Nanobody variants against prefoldin subunit 1

Target, prefoldin subunit 1 from Chlorellaceae: MAEEEKRQIARTLKQEYDEKQARLRNLEQQKRAVEASLRRAAFTAAQLDEMPEDVRTYRAVGKAYFLQPKSAIMGHLEEAVRGSDGELKKLSSSREALAKAADSLRGELTEVVASLRRG

Starting nanobody (VHH), numbered sequentially along the chain: QVQLVESGGGLVQPGGSLRLSCAASGSLFSLVSMGWYRQAPGKQRELVAHISSGGSTKYADSVKGRFTISRDNAKNTVYLQMNSLKPEDTAVYYCNEQLQVKFRALGRSITVNLSWGQGTQVTVSS

This is the structural model for those sequences.
């Protein structure tokens, strides 16, 4: 294989590695956003649970607020907590898989670069 | 955003004492339960001490009588007083924040791990 072809392979691997690193940063941002949403929903539910059942509660729908029973609000909060917890698990799995793929590319790049230095 | 900040770790001789602190920010501290966990090299992370939002405590058998967990809700801080330290207490100690969300009208509850600290090293060596 010509030395210039090995250099092109290295550039391609570097580009792929950089793209995966960018996706990893994006996944971390998504994880942080979901974590914040989970924390907000969980604390809201915990605070609301301590209030009387007949407390007047409102749900924001777009730019409007609608009166709803505490039980309906708690139902929505349960779905939000379960959904966010599930989403975090999916994001963590995706991050782990992507990090493994990026590490494999780094290994391949290291080998190609080492080959160029030997030859 | 730092959520849990541990401090107070260090190097100490056997029989010595250390006090770990974990300051929580951006949370409703009075609603959460807090725990200290530790992980020694090559071992799984294990519970050391736990304190509920109401102040009830629980300890690992290996630390009972030597360690005391406490909380100061005004300062959003949990403490671990470690006395009579042994070489086997050497580990990274992590602070953990949990919230049990009770849906009482639905008869269900969900326990959520909200945050972990980055850990503080405790080394007990002569």
């Amino acid at each position: 294989m010509a030395e210039e072809e090995k250099r092109q392979i290295a550039r391609t691997l570097k580009q792929e590695y950089d793209e995966k690193q960018a996706r990893l940063r994006n996944l971390e941002q998504q994880k942080r956003a979901v974590e914040a949403s989970l924390r907000r929903a969980a604390f809201t539910a915990a605070q609301l649970d301590e209030m009387p059942e007949d407390v007047r509660t409102y749900r924001a729908v777009g730019k409007a607020y609608f009166l709803q029973p505490k039980s309906a609000i708690m139902g929505h909060l349960e779905e939000a907590v379960r959904g966010s917890d599930g989403e975090l698990k999916k994001l963590s799995s995706s991050r782990e898989a992507l990090a493994k793929a990026a590490d494999s590319l780094r290994g391949e790049l290291t080998e190609v670069v080492a080959s160029l230095r030997r030859g | 955003q730092v959520q849990l900040v541990e401090s107070g770790g260090g190097l100490v001789q056997p029989g010595g004492s250390l006090r770990l602190s974990c300051a929580a920010s951006g949370s409703l501290f009075s609603l959460v339960s807090m725990g200290w966990y530790r992980q020694a090299p090559g071992k799984q992370r294990e519970l050391v001490a736990h304190i509920s939002s109401g102040g009830s405590t629980k300890y690992a058998d290996s630390v009972k009588g030597r360690f005391t967990i406490s909380r100061d809700n005004a300062k959003n801080t949990v403490y671990l007083q470690m006395n009579s330290l042994k070489p086997e207490d050497t580990a990274v100690y992590y602070c953990n924040e949990q919230l049990q969300v009770k849906f009482r009208a639905l008869g269900r509850s969900i326990t959520v791990n909200l945050s972990w600290g980055q850990g503080t090293q405790v080394t007990v060596s002569s």

All structures and outcomes here come from computed predictions, not from measurements.

Variant 1. Should the binder's Phe103 be changed to Leu, Leu106 to Ile and Ile110 to Asn, recognition of the target is predicted to deteriorate. In the starting CDR3 loop, Phe103 rests against target Ala45, Met74, Leu77 and Glu78, Leu106 against target Glu78, and Ile110 against target Val81 and Arg82. The variant cannot be placed reliably. Losing hydrophobic surface may be the cause, but no substitution is isolated. The starting design remains the template, the best design so far and the basis for the next variant.

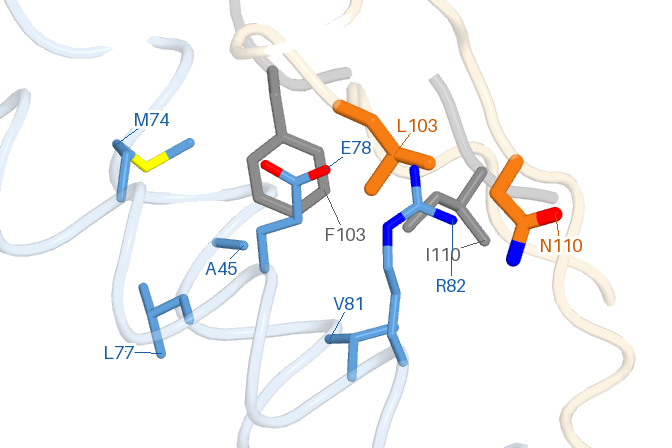
Phe103 to Leu and Ile110 to Asn on the earlier pose, with old side chains gray, new ones orange, and target Ala45, Met74, Leu77, Glu78, Val81 and Arg82 blue. Each close-up shows one of several predicted models, with close polar atoms joined by dashes; the discussion ignores those that don't recur across predictions.

Variant 2. Substitutions: Leu106 to Met, Arg108 to Leu and Ser115 to Arg, all in CDR3. Predicted binding: improved over the template. Arg108 forms a salt bridge with target Glu78 but sits near the like charge of target Arg82. Leu108 instead packs against both and against target Val81, while Met106 adds contact with target Arg82. Binder residues 106 to 108 gain backbone hydrogen bonds to target Glu78. The pose shifts, and target Arg39 loses its hydrogen bond to binder position 115 and its salt bridge to binder Glu97. Better packing and less repulsion may outweigh the losses. All three substitutions carry forward.

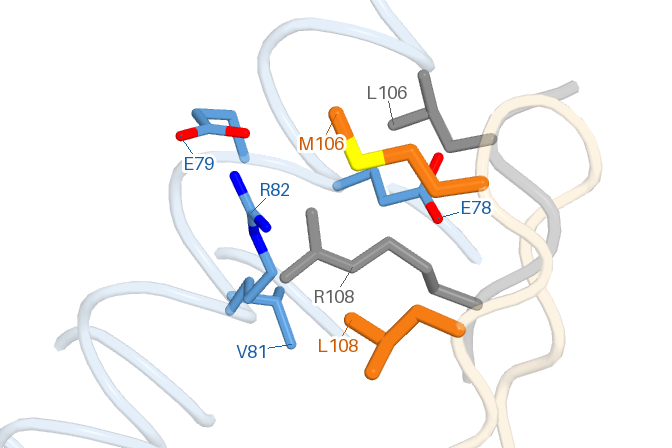
Arg108 to Leu and Leu106 to Met near target Glu78, Val81 and Arg82, with the old binder laid onto the new pose.

Variant 3. Relative to the template, Ile110 to Pro makes the nanobody a poorer predicted binder. Ile110 now lies against target Leu38, Val81 and Asp85, whereas proline finds no lasting contact. As the binder repositions, its Leu31 and Val32 regain target Phe43 and its Glu97 regains target Arg39, while contacts with target Gln47 and Glu50 are lost. Proline may constrain the loop unfavorably at this position. The template stays.

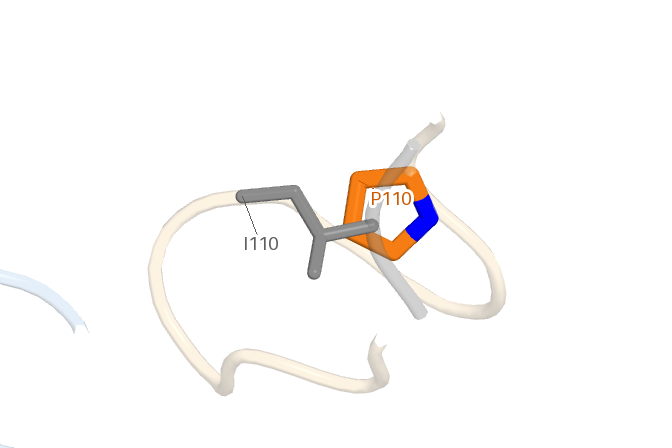
Ile110 to Pro, with the old binder laid onto the new pose.

Variant 4. In the Leu108 to Pro variant, predicted recognition of the target is improved over the template. Proline gives up leucine's backbone hydrogen bond to target Glu78 and its packing against target Glu78, Val81 and Arg82. The pose moves, returning binder Leu31 and Val32 to target Phe43 and binder Glu97 to target Arg39. Variant 3 makes the same gains with the opposite outcome, so these contacts alone do not explain the result. Rigidity at position 108 may favor a useful loop shape. Pro108 enters the template.

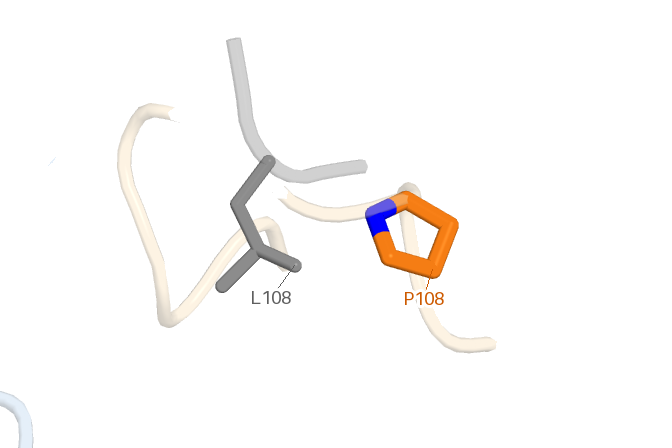
Leu108 to Pro, with the old binder laid onto the new pose.

Variant 5. Should Leu114 be changed to Phe, recognition is expected to deteriorate. This CDR3 leucine sits against target Arg39 and Phe43. The ring keeps target Arg39 and reaches target Leu38 and Ala42, but leaves target Phe43, and binder Arg115 stops packing against target Arg39. Leucine may simply fit this spot better. The template keeps Leu114.

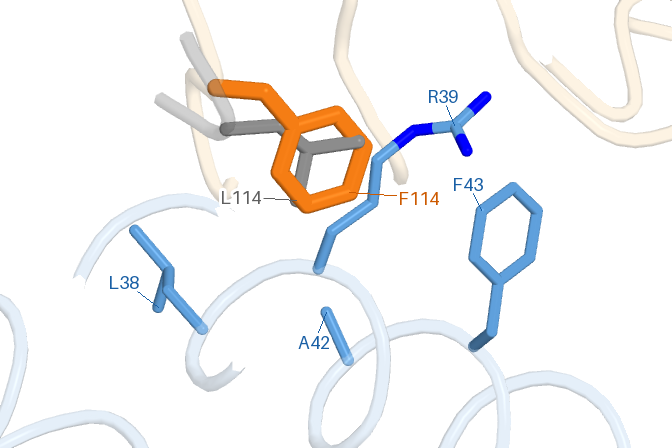
Leu114 to Phe beside target Leu38, Arg39, Ala42 and Phe43.

Variant 6. Substitution: Phe103 to Val. Predicted binding: greatly weakened relative to the template. Phe103 spans two helical stretches, touching target Ala45 in one and target Leu77, Glu78 and Val81 in the other. With valine, no dependable pose emerges. Its short, branched side chain probably cannot cover the surface that the ring does. Phe103 is retained.

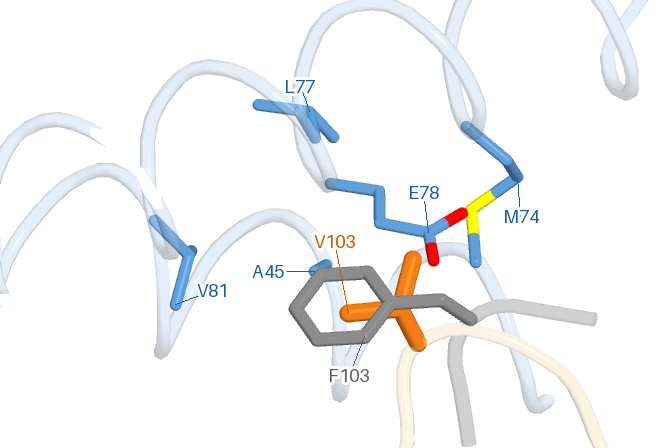
Phe103 to Val among target Ala45, Met74, Leu77, Glu78 and Val81.

Variant 7. Relative to the template, Leu28 to Phe, Leu99 to Ile and Leu114 to Phe together give a poorer predicted binder. In CDR1, position 28 touches target Phe43 with either side chain. In CDR3, Ile99 keeps target Phe43 and Ala46 but loses target Ala42. Phe114 adds target Leu38 and Ala42, this time keeping target Phe43, and binder Arg115 again loses its packing. Phe114 is unfavorable alone and may account for the decline, leaving the other two unresolved. None is kept.

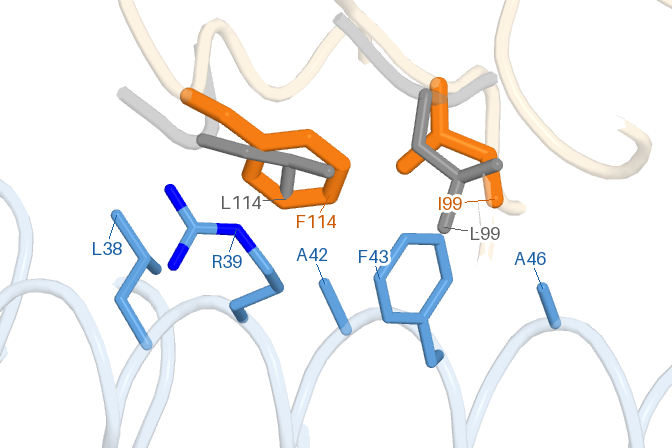
Leu114 to Phe and Leu99 to Ile beside target Leu38, Arg39, Ala42, Phe43 and Ala46.

Variant 8. In the variant with Ser27 to Glu and Asn113 to Val, modelled recognition is about equal to that of the template. Ser27 in CDR1 only grazes target Arg39, whereas Glu27 makes a backbone hydrogen bond to it. Position 113 in CDR3 just brushes target Leu38 either way. Binder Arg115 loses its packing against target Arg39, perhaps offsetting the new bond. The template is unchanged.

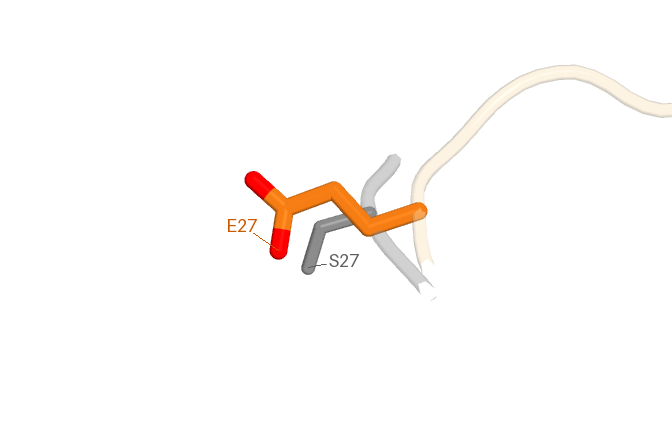
Ser27 to Glu in close-up.

Variant 9. Should Ser27 be changed to Trp and Leu114 to Ser, predicted recognition will deteriorate. Trp27 gains packing against target Arg40 and Phe43, but the small, polar Ser114 loses leucine's contacts with target Arg39 and Phe43. In the altered pose, binder Val32 leaves target Phe43 and binder Leu99 leaves target Ala46. Removing Leu114 plausibly costs more than tryptophan supplies, although their effects are not separated. Both substitutions are dropped.

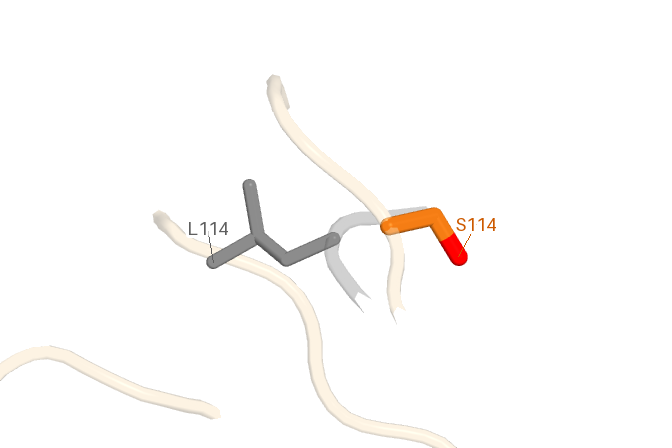
Leu114 to Ser, with the old binder laid onto the new pose.

Variant 10. Substitutions: Phe29 to Asp, Phe103 to Tyr and Arg104 to Asp. Predicted binding: much weaker than the template's. Phe29 in CDR1 has no stable target contact, while Arg104 pairs with target Glu78, close to target Arg82. The variant yields no trustworthy pose. Tyrosine may push a hydroxyl into the largely nonpolar site of binder Phe103, and Asp104 may repel target Glu78. The template stands.

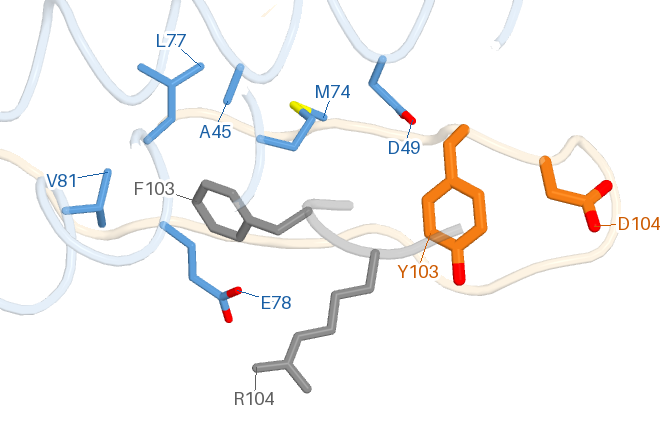
Phe103 to Tyr and Arg104 to Asp on the earlier pose, near target Ala45, Asp49, Met74, Leu77, Glu78 and Val81.

Variant 11. Relative to the template, Leu28 to Gly with Phe103 to Tyr makes a far poorer predicted binder. Glycine removes a side chain that meets target Phe43, and tyrosine alters the ring facing target Ala45, Leu77, Glu78 and Val81. The pose is too uncertain to assign new contacts. Sharing Tyr103 with variant 10 casts suspicion on the hydroxyl, though neither variant isolates it. Neither substitution carries forward.

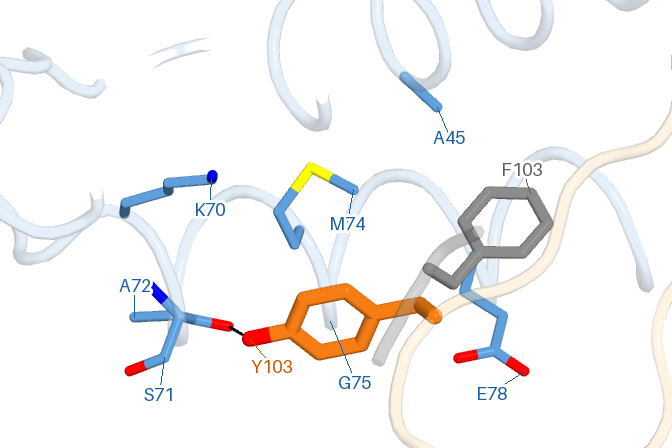
Phe103 to Tyr with nearby target residues including Ala45, Met74, Gly75 and Glu78.

Variant 12. In the variant with Leu99 to Trp and Lys102 to Tyr, predicted recognition is far poorer than in the template. Leu99 nestles against target Ala42, Phe43 and Ala46, while Lys102, also in CDR3, only skims target Asp49 and Met74. No reliable complex is obtained. Tryptophan may be too bulky so close to the helix, though Tyr102 could contribute. The template is retained.

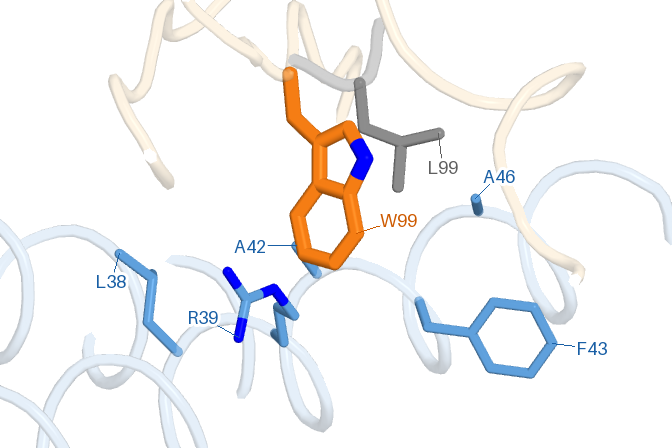
Leu99 to Trp beside target Leu38, Arg39, Ala42, Phe43 and Ala46.

Variant 13. Should Phe103 be changed to Trp and Leu114 to Met, recognition is predicted to deteriorate sharply. Trp103 keeps target Glu78 but loses target Ala45, Leu77 and Val81. Met114 preserves leucine's contacts with target Arg39 and Phe43. The pose changes, taking binder Val32 off target Phe43 and binder Val112 off target Val81. Poor seating of the ring may explain the drop, but either substitution could drive the movement. Both are discarded.

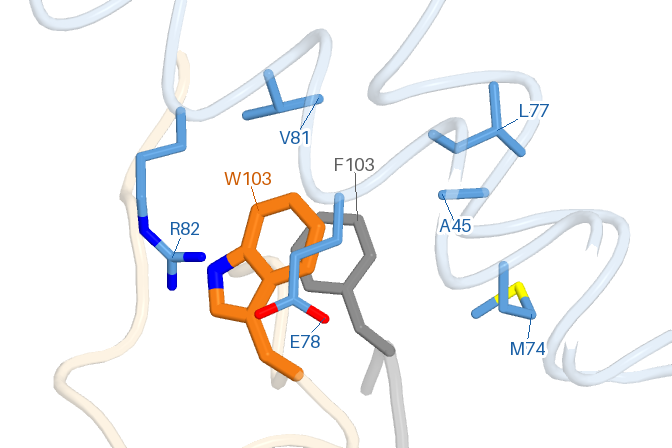
Phe103 to Trp among target Ala45, Met74, Leu77, Glu78, Val81 and Arg82.

Variant 14. Substitutions: Leu28 to Arg, Glu97 to Lys and Arg115 to Val. Predicted binding: greatly weakened relative to the template. Arg28 still lies against target Phe43. In CDR3, Lys97 loses the salt bridge to target Arg39, and Val115 loses packing against the same residue while removing a nearby like charge. Charge reversal at position 97 is a plausible cause, but it is not isolated, and variant 2 improves despite losing that bridge. The template stays.

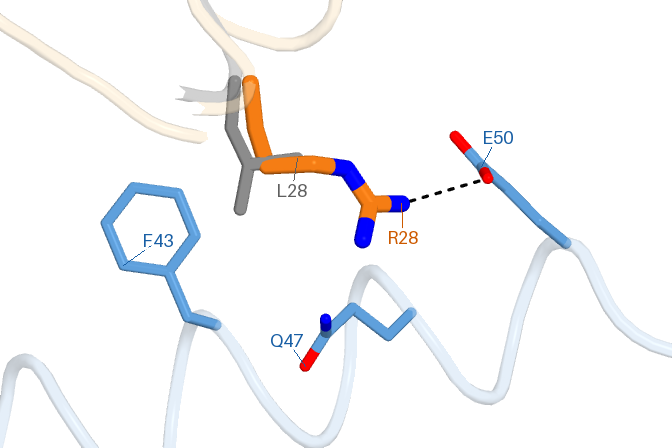
Leu28 to Arg near target Phe43, Gln47 and Glu50, with the old binder laid onto the new pose.

Variant 15. Relative to the template, Lys102 to Arg with Ile110 to Glu makes a better predicted binder. Arg102 turns a glancing contact with target Asp49 into a salt bridge. Ile110 has no persistent contact in this template, whereas Glu110 pairs with target Arg82, despite the like charge of target Glu78 nearby. The new ion pairs probably supply the gain, in unknown shares. Both substitutions join the template.

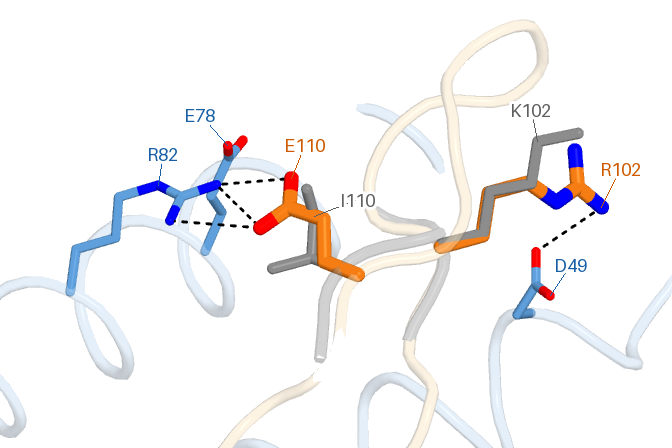
Lys102 to Arg and Ile110 to Glu with target Asp49, Glu78 and Arg82.

Variant 16. In the Phe103 to Trp variant, predicted recognition is roughly equal to that of the template. Tryptophan keeps target Ala45, Glu78 and Val81 and adds target Leu77, while binder Val101 loses target Ala45 and binder Val112 loses target Val81. These changes may cancel. The larger ring is thus tolerated here, and the contrast with variant 13 could reflect either Met114 or the different template. Phe103 stays.

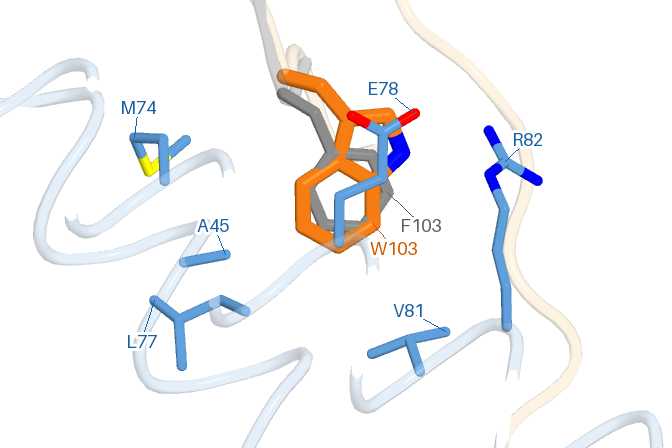
Phe103 to Trp beside target Ala45, Met74, Leu77, Glu78, Val81 and Arg82.

The best design overall is variant 15: QVQLVESGGGLVQPGGSLRLSCAASGSLFSLVSMGWYRQAPGKQRELVAHISSGGSTKYADSVKGRFTISRDNAKNTVYLQMNSLKPEDTAVYYCNEQLQVRFRAMGPSETVNLRWGQGTQVTVSS

It differs from the start by Lys102 to Arg, Leu106 to Met, Arg108 to Pro, Ile110 to Glu and Ser115 to Arg. Its predicted binding is far better than the starting design's, and its interface is modelled with moderate confidence.

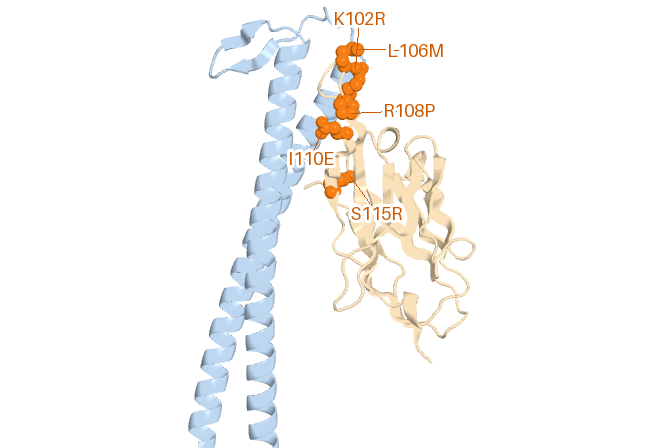
The whole final complex, with the target pale blue, the binder pale orange and side chains that differ from the start as orange spheres.

The predictions favor a binder that lays hydrophobic side chains along the target's helices. Binder position 103 suits Phe, or Trp in the final template, facing target Ala45, Glu78 and Val81. Leucine is favored at binder positions 99 and 114, which join binder Leu28, Leu31 and Val32 around target Phe43. Complementary charges border this packing: binder Glu97, Arg102, Arg104 and Glu110 pair with target Arg39, Asp49, Glu78 and Arg82, respectively. Proline is favored at binder position 108, possibly for loop shape.

Single substitutions argue against Val103, Phe114 and, in the template tested, Pro110 in the binder. The predictions also discourage Leu or Tyr at 103, Trp at 99, Ser at 114 and charge reversal at 97 or 104, though these appear only alongside other substitutions.